Designing a minibinder against Bacillus anthracis lumazine synthase

The target was 6,7-dimethyl-8-ribityllumazine synthase from Bacillus anthracis.

Target sequence: MVFEGHLVGTGLKVGVVVGRFNEFITSKLLGGALDGLKRHGVEENDIDVAWVPGAFEIPLIAKKMANSGKYDAVITLGTVIRGATTHYDYVCNEVAKGVASLSLQTDIPVIFGVLTTETIEQAIERAGTKAGNKGYESAVAAIEMAHLSKHWA

Starting minibinder: MNWDDYSEDEQFQIKIFETALRMAAKAGDDEELKADFAAFVESMGDLGQYFKDYYEEHGEDEIFEYLESLR

Backbone model:
Amino acid sequence: MVFEGHLVGTGLKVGVVVGRFNEFITSKLLGGALDGLKRHGVEENDIDVAWVPGAFEIPLIAKKMANSGKYDAVITLGTVIRGATTHYDYVCNEVAKGVASLSLQTDIPVIFGVLTTETIEQAIERAGTKAGNKGYESAVAAIEMAHLSKHWA
Amino acid sequence: MNWDDYSEDEQFQIKIFETALRMAAKAGDDEELKADFAAFVESMGDLGQYFKDYYEEHGEDEIFEYLESLR
Repeated sequence: MVFEGHLVGTGLKVGVVVGRFNEFITSKLLGGALDGLKRHGVEENDIDVAWVPGAFEIPLIAKKMANSGKYDAVITLGTVIRGATTHYDYVCNEVAKGVASLSLQTDIPVIFGVLTTETIEQAIERAGTKAGNKGYESAVAAIEMAHLSKHWA
Repeated sequence: MNWDDYSEDEQFQIKIFETALRMAAKAGDDEELKADFAAFVESMGDLGQYFKDYYEEHGEDEIFEYLESLR
């Protein structure tokens, strides 16, 4: 049998963690994620958003949301740009590893929606301009994974 | 106003302003990018208002020359 997660978000509860650092970009990622959730039927009252100082703080709050029992999926949003963040490689690796491990620990999807780019232009392009919106894409992935994972709940 | 009088955060915000302005100048009729840029300038506070006022008074070519001269 082939299992797929459908994209109907009706009835899902979603937590979103967003880093404030590079807020002009992360606000667009959040807008894209909220738009993606709402367009697929997630009710506004079923979405909680938590702002954290920066990408390095995302895993802690994502873990608390994922372990709360309140959500069907958690979305993580942030922007890490080389030269804007000391220890760029360290931050990218720690955030990615921290987020990836949460899904395995909690059995709910924790979506990695953090931009990691070499340039400012790349980050702006990935946040709702010509290259699409990583926040929107993360919302769609959250819905799909929430439904897919329920086949083995 | 010398470049070194700006904090590291301010210096980075000015670099973002310059980058976003160049992208908006190349985009033509991209209204989403123009709206994103306006929101960014607002988020910069007084720093954003200063550079926005400069741009409105002197035009596109002069603000790029000014930004280059700061560094």

Every structure and binding outcome described here came from computation rather than experiment.

1. The mutant F12→Y + M23→K + E32→S + F40→W came out about level with the starting design in the prediction. Y12 gave up packing against the target's A84 and I120 for a hydrogen bond to its N22, and K23 lay against target E125 instead of E121 and I124. S32 lost the salt bridge to target K28, while W40 still met target F24. New packing from binder I16, A20 and A39 may have offset the losses. The starting sequence remained the working design.

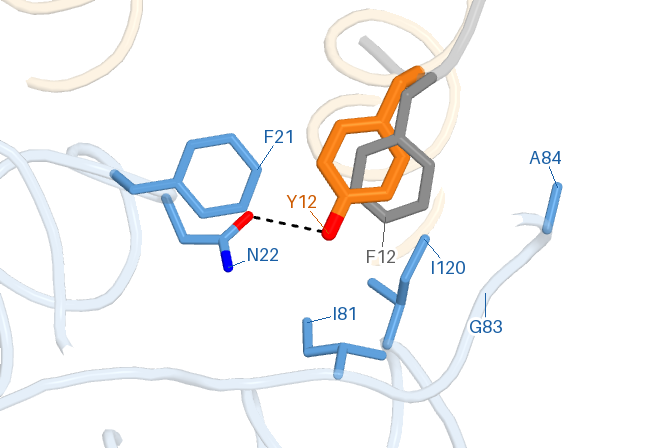
F12→Y near target N22, A84 and I120, with the old side chain gray, the new one orange and target residues blue. Here and below, any dashes link polar atoms that lie close in one sampled model; only those that persist from model to model count as bonds in the text.

2. K26→E + K34→E + E42→K was a poorer predicted binder and was dropped. Of the residues whose charge was reversed, only K26 had reached the target, grazing its E121. The mutant could not be placed reliably, so there were no new contacts to explain the result.

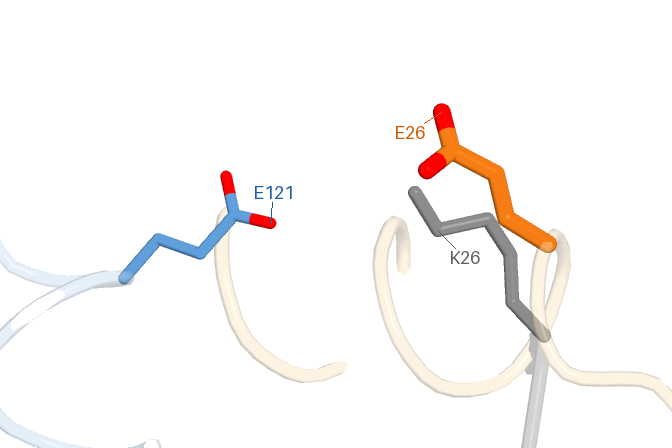
K26→E, shown with target E121.

3. K15→I + M23→H + F40→V also came out behind in the prediction, and its position on the target was uncertain. In the working design, M23 had rested against target E121 and I124, F40 had covered target F24, and K15 had brushed target I120. A more polar histidine and a smaller valine plausibly weakened that packing, though no single edit could be blamed.

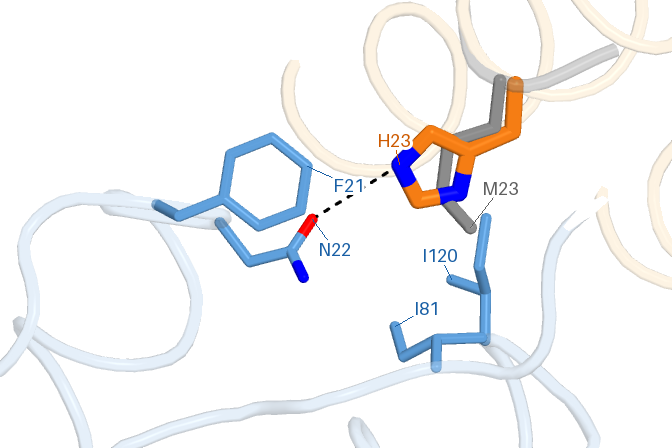
M23→H, with the old binder laid onto the new pose, near target F21, N22, I81 and I120.

4. M23→F + A35→K + F51→Y was a better predicted binder and became the working design. On the binder's first helix, F23 kept the methionine's contacts with target E121 and I124 and extended to E125. Along the same helix, Q13 gained a hydrogen bond to target N22, I16 reached target I25, and F17 met target F24. A broad ring suits the nonpolar surface offered by an isoleucine and neighboring glutamate stems. K35 and Y51 stayed off the target, making F23 the likeliest contributor, although it was not tested alone.

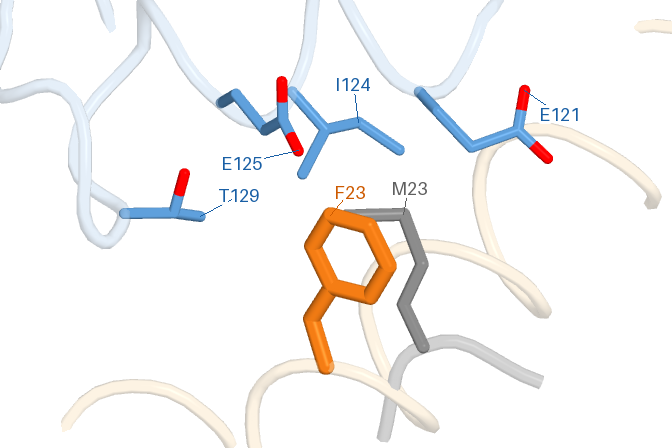
M23→F beside target E121, I124, E125 and T129.

5. With F12→Y + F40→L, the mutant fell behind in the prediction, and neither edit was kept. F12 had been lying against target I81, G83, A84 and I120. Tyrosine lost I81 and G83 and again hydrogen-bonded to target N22, while L40 still touched target F24. The binder shifted, its Q13 lost the bond to N22, and its I16 left target F24 and I25. The added hydroxyl may have competed with Q13 for the same partner.

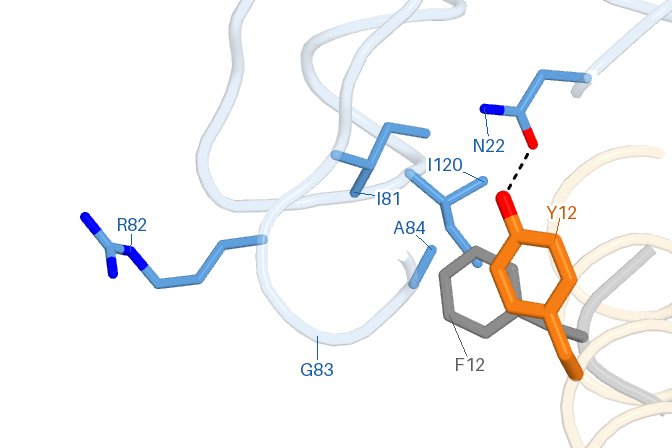
F12→Y among target N22, I81, G83, A84 and I120.

6. K34→R + H58→N + E60→R came out ahead in the prediction, and all three edits were carried forward. None of these positions, on the second, third and fourth helices, held a lasting contact with the target before or after. Elsewhere, binder R22 gained a salt bridge to target E121, and binder A20 lost its contact with target I124. A less negative binder might suit this acidic stretch of the target, but any such effect was indirect.

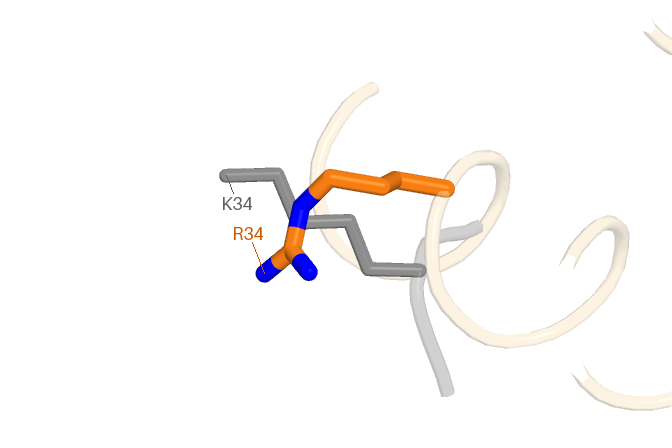
K34→R, with no target residue close enough to draw.

7. F23→Y + I63→V left predicted binding about the same, so the working design stood. Y23 kept the ring's packing against target E121, I124 and E125 and added a hydrogen bond to E125, while binder T19 lost touch with I124. V63 made no contact. Such a hydrogen bond may gain little when both partners must give up water to form it.

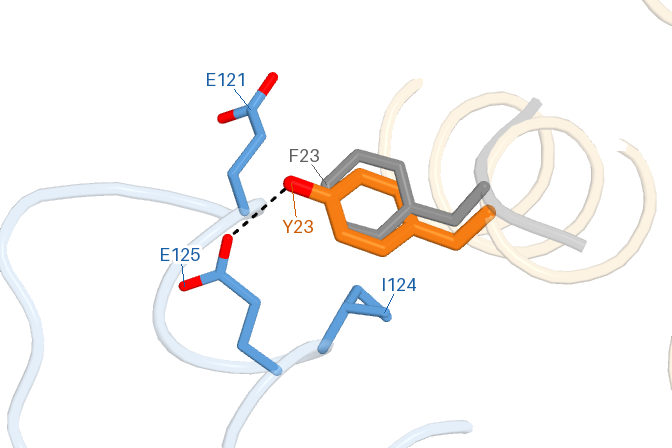
F23→Y beside target E121, I124 and E125.

8. F23→Y + K26→E + M44→F + I63→V gave a better predicted binder, which became the working design. Y23 again bonded to target E125 and now also lay against target K130, with which E26 formed a salt bridge. F44 and V63 stayed clear of the target. Since the edits at 23 and 63 had been neutral together, the difference pointed to K26→E, M44→F or both. The new charge pair was the visible candidate, but F44 could have acted through the binder's fold.

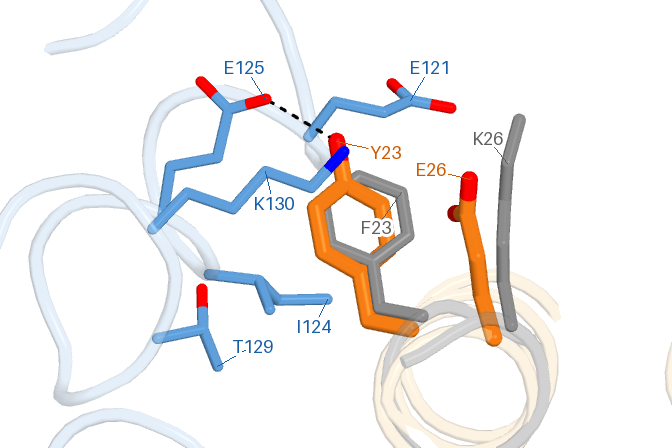
F23→Y + K26→E with target E121, I124, E125, T129 and K130.

9. Q13→D + K15→M + R22→N came out far behind in the prediction and had no dependable binding mode. The edits removed the glutamine that bonded to target N22 and the arginine that paired with target E121, whereas K15 had only skimmed target I120. Losing those polar links probably mattered most, as they may help align the first helix.

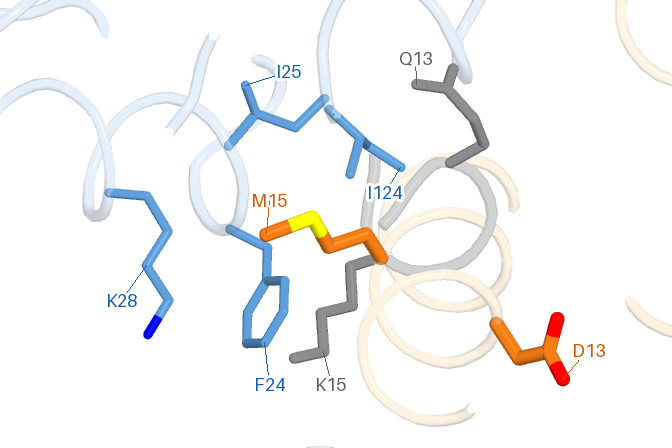
K15→M + Q13→D, with the old binder laid onto the new pose, near target F24, I25, K28 and I124.

10. L21→A + Y23→F + V63→L was a far poorer predicted binder and was set aside. F23 lost the hydrogen bond to target E125 but kept its packing and added target T129, while binder A39 left target F24. These modest changes hardly explained so large a drop, especially as the two rings had seemed interchangeable in mutant 7. Positions 21 and 63 did not engage the target, so the cost may have been internal, perhaps a gap left by shortening L21.

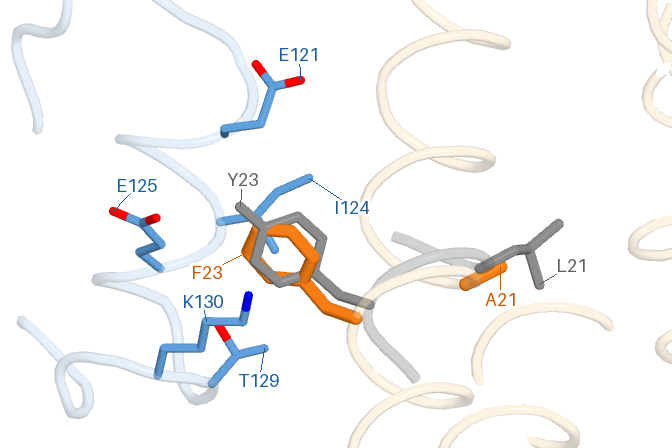
Y23→F + L21→A with target E121, I124, E125, T129 and K130.

11. The prediction put F12→M + Q13→N + Y23→M far behind the working design. M12 touched only target A84, losing I81, G83 and I120. The shorter N13 no longer bonded to target N22, and M23 lost target K130 and the hydrogen bond to E125. The salt bridges from binder R22 and E26 also went, as did F17's contact with target F24. Flexible methionines seemed poor substitutes for rigid rings, though their effect could not be separated from that of N13.

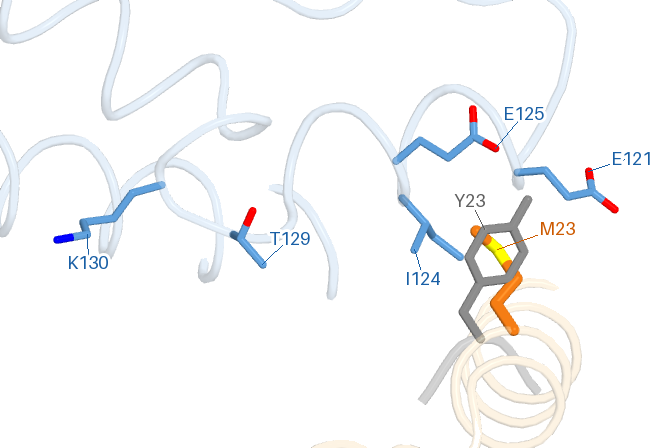
Y23→M beside target E121, I124, E125, T129 and K130.

12. E18→L + F64→L came out ahead in the prediction and was taken into the working design. Neither position, on the first and fourth helices respectively, had a steady target contact before or after, so the contacts did not explain the gain. Leucine favors helices and may have improved the binder's own packing.

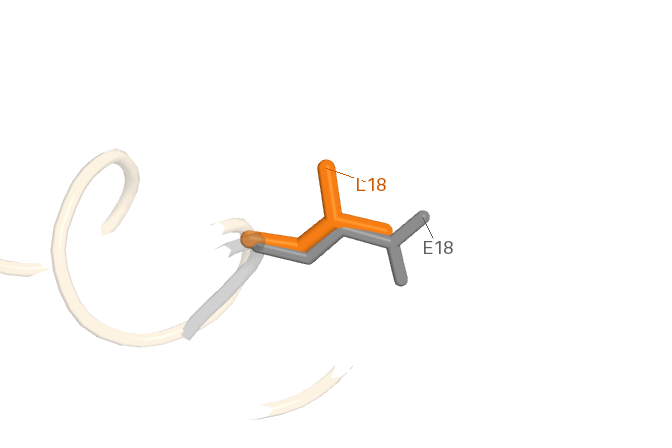
E18→L, with no target residue near enough to show.

13. F12→E + T19→I + A20→F + F37→I was a poorer predicted binder and was not kept. Where A20 had touched only target F24, F20 also reached I25, K28, I124 and T129. However, E12 lost target I81 and G83, binder I16 and I19 came away from target I120, and the polar links from binder Q13 and R22 disappeared. I37 made no target contact. Extra bulk at 20 may have displaced its neighbors, and a carboxylate at 12 probably suited its nonpolar site badly.

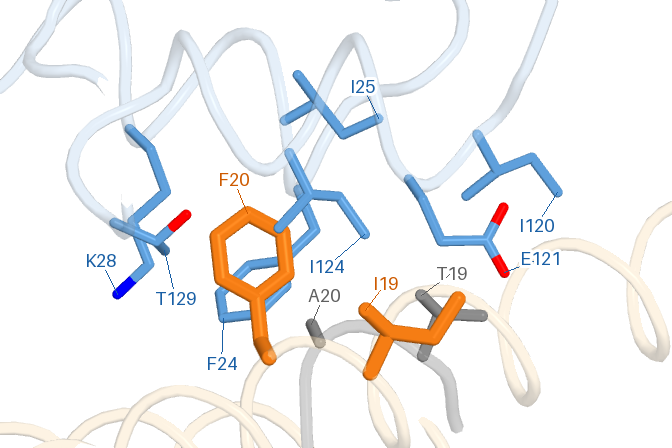
A20→F + T19→I among target F24, I25, K28, I120, E121, I124 and T129.

14. F12→M + Q13→N + A20→I + Y23→M landed far behind in the prediction. M12 lost target I81 and G83, N13 only grazed target N22 and E23, and M23 retained just target I124. Binder D36 also lost its salt bridge to target K28. I20 added target I124, and binder E8 and D9 picked up target T86 and F21, but none of this rescued the edits shared with mutant 11.

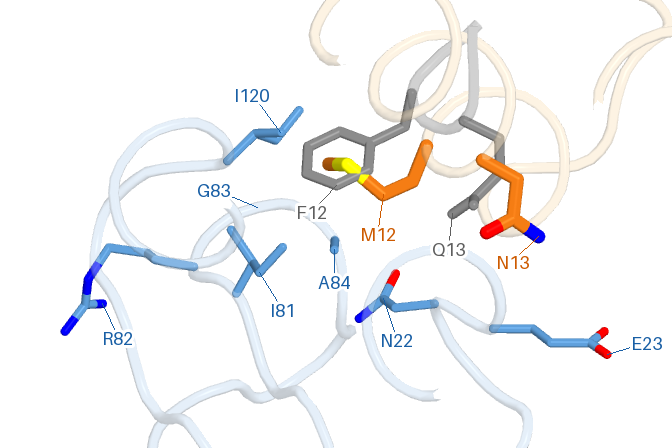
F12→M + Q13→N near target N22, E23, I81, G83, A84 and I120.

15. Y23→K + D36→V + A39→W made a poorer predicted binder, leaving the working design unchanged. K23 formed salt bridges with target E121 and E125, but binder R22 lost its own to E121, suggesting that the lysine partly replaced an existing interaction. On the second helix, V36 could not pair with target K28 and scarcely reached target F24. W39 spread over target E23, F24 and S27, apparently without making up the difference.

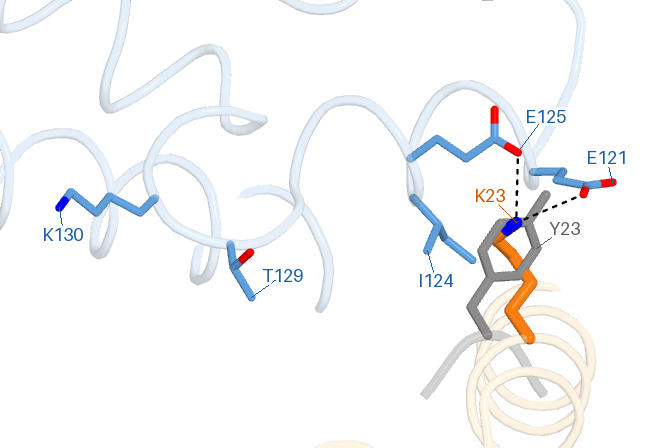
Y23→K beside target E121, I124, E125, T129 and K130.

16. Y23→I + E42→K + E62→A came out behind in the prediction and was discarded. I23 held only target I124, giving up E121, E125 and K130, and positions 42 and 62 remained out of contact. A short, branched side chain probably could not span the surface the ring had covered, although the charge edits may also have contributed.

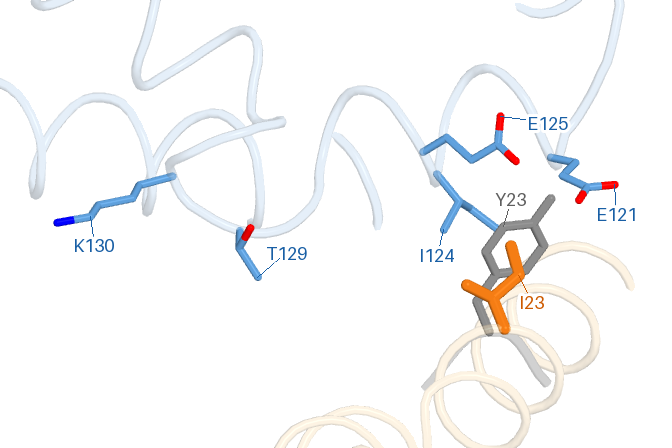
Y23→I with target E121, I124, E125, T129 and K130.

17. F12→L + Y23→D + E32→D was a far poorer predicted binder and went no further. L12 kept target I120 but traded I81 and G83 for F21. D23 made only glancing contact with target I124 and brought a negative charge toward target E121 and E125, where repulsion was likely. The shorter D32 lost the salt bridge to target K28, and binder R71 replaced R22 as the partner of E121.

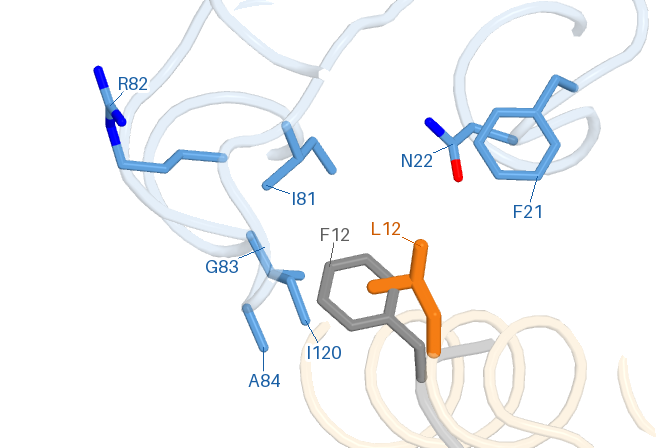
F12→L among target F21, I81, G83, A84 and I120.

18. Q11→K + Y23→F roughly tied with the working design in the prediction and was not adopted. Position 11 stayed off the target. F23 lost the hydrogen bond to target E125 but preserved the tyrosine's packing and added target T129. Together with mutant 7, this suggested that the ring mattered more than its hydroxyl.

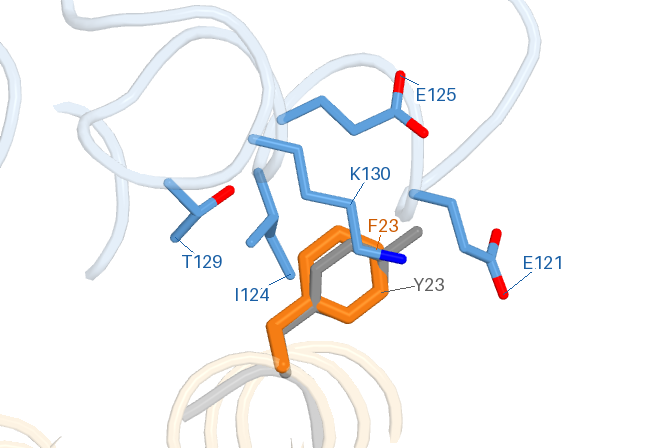
Y23→F beside target E121, I124, E125, T129 and K130.

The best design overall was mutant 12, a far better predicted binder than the start, with a confidently modelled interface. It carried E18→L + M23→Y + K26→E + K34→R + A35→K + M44→F + F51→Y + H58→N + E60→R + I63→V + F64→L.

Final sequence: MNWDDYSEDEQFQIKIFLTALRYAAEAGDDEELRKDFAAFVESFGDLGQYYKDYYEENGRDEVLEYLESLR

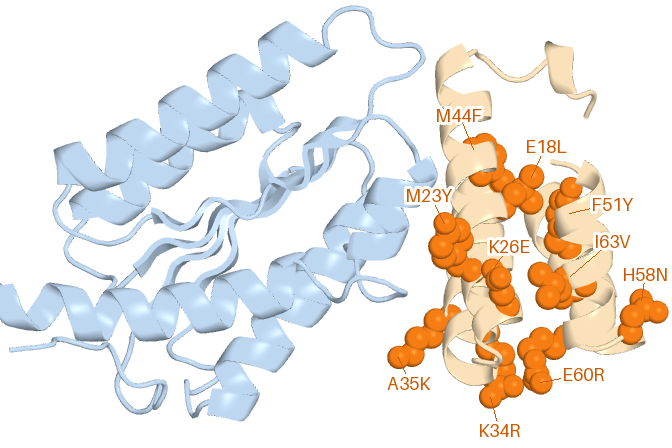
The whole final complex, with the target pale blue, the binder pale orange and side chains that differ from the start as orange spheres.

Against this target, the predictions favored a first helix anchored by aromatic rings: phenylalanine at 12 against target I81, G83 and I120, and tyrosine or phenylalanine at 23 across target E121, I124, E125 and K130. Between them, binder I16, F17, T19 and a small A20 covered the nonpolar patch formed by target F24, I25, I120 and I124, with D36 and A39 on the second helix also meeting F24. The favored polar partners were glutamine at 13 for target N22, arginine at 22 for target E121, and glutamate at 32 and aspartate at 36 for target K28. The bridge from binder E26 to target K130 was less secure, as it was not among the final contacts.

The predictions argued against nonaromatic residues at 12 or 23, shorter side chains at 13, and bulk at 20 or 39 gained at the expense of existing contacts, though all of these were tested alongside other edits. They also favored attention to positions away from the target, such as the leucines at 18, 21 and 64, since predicted binding sometimes moved while the interface hardly changed.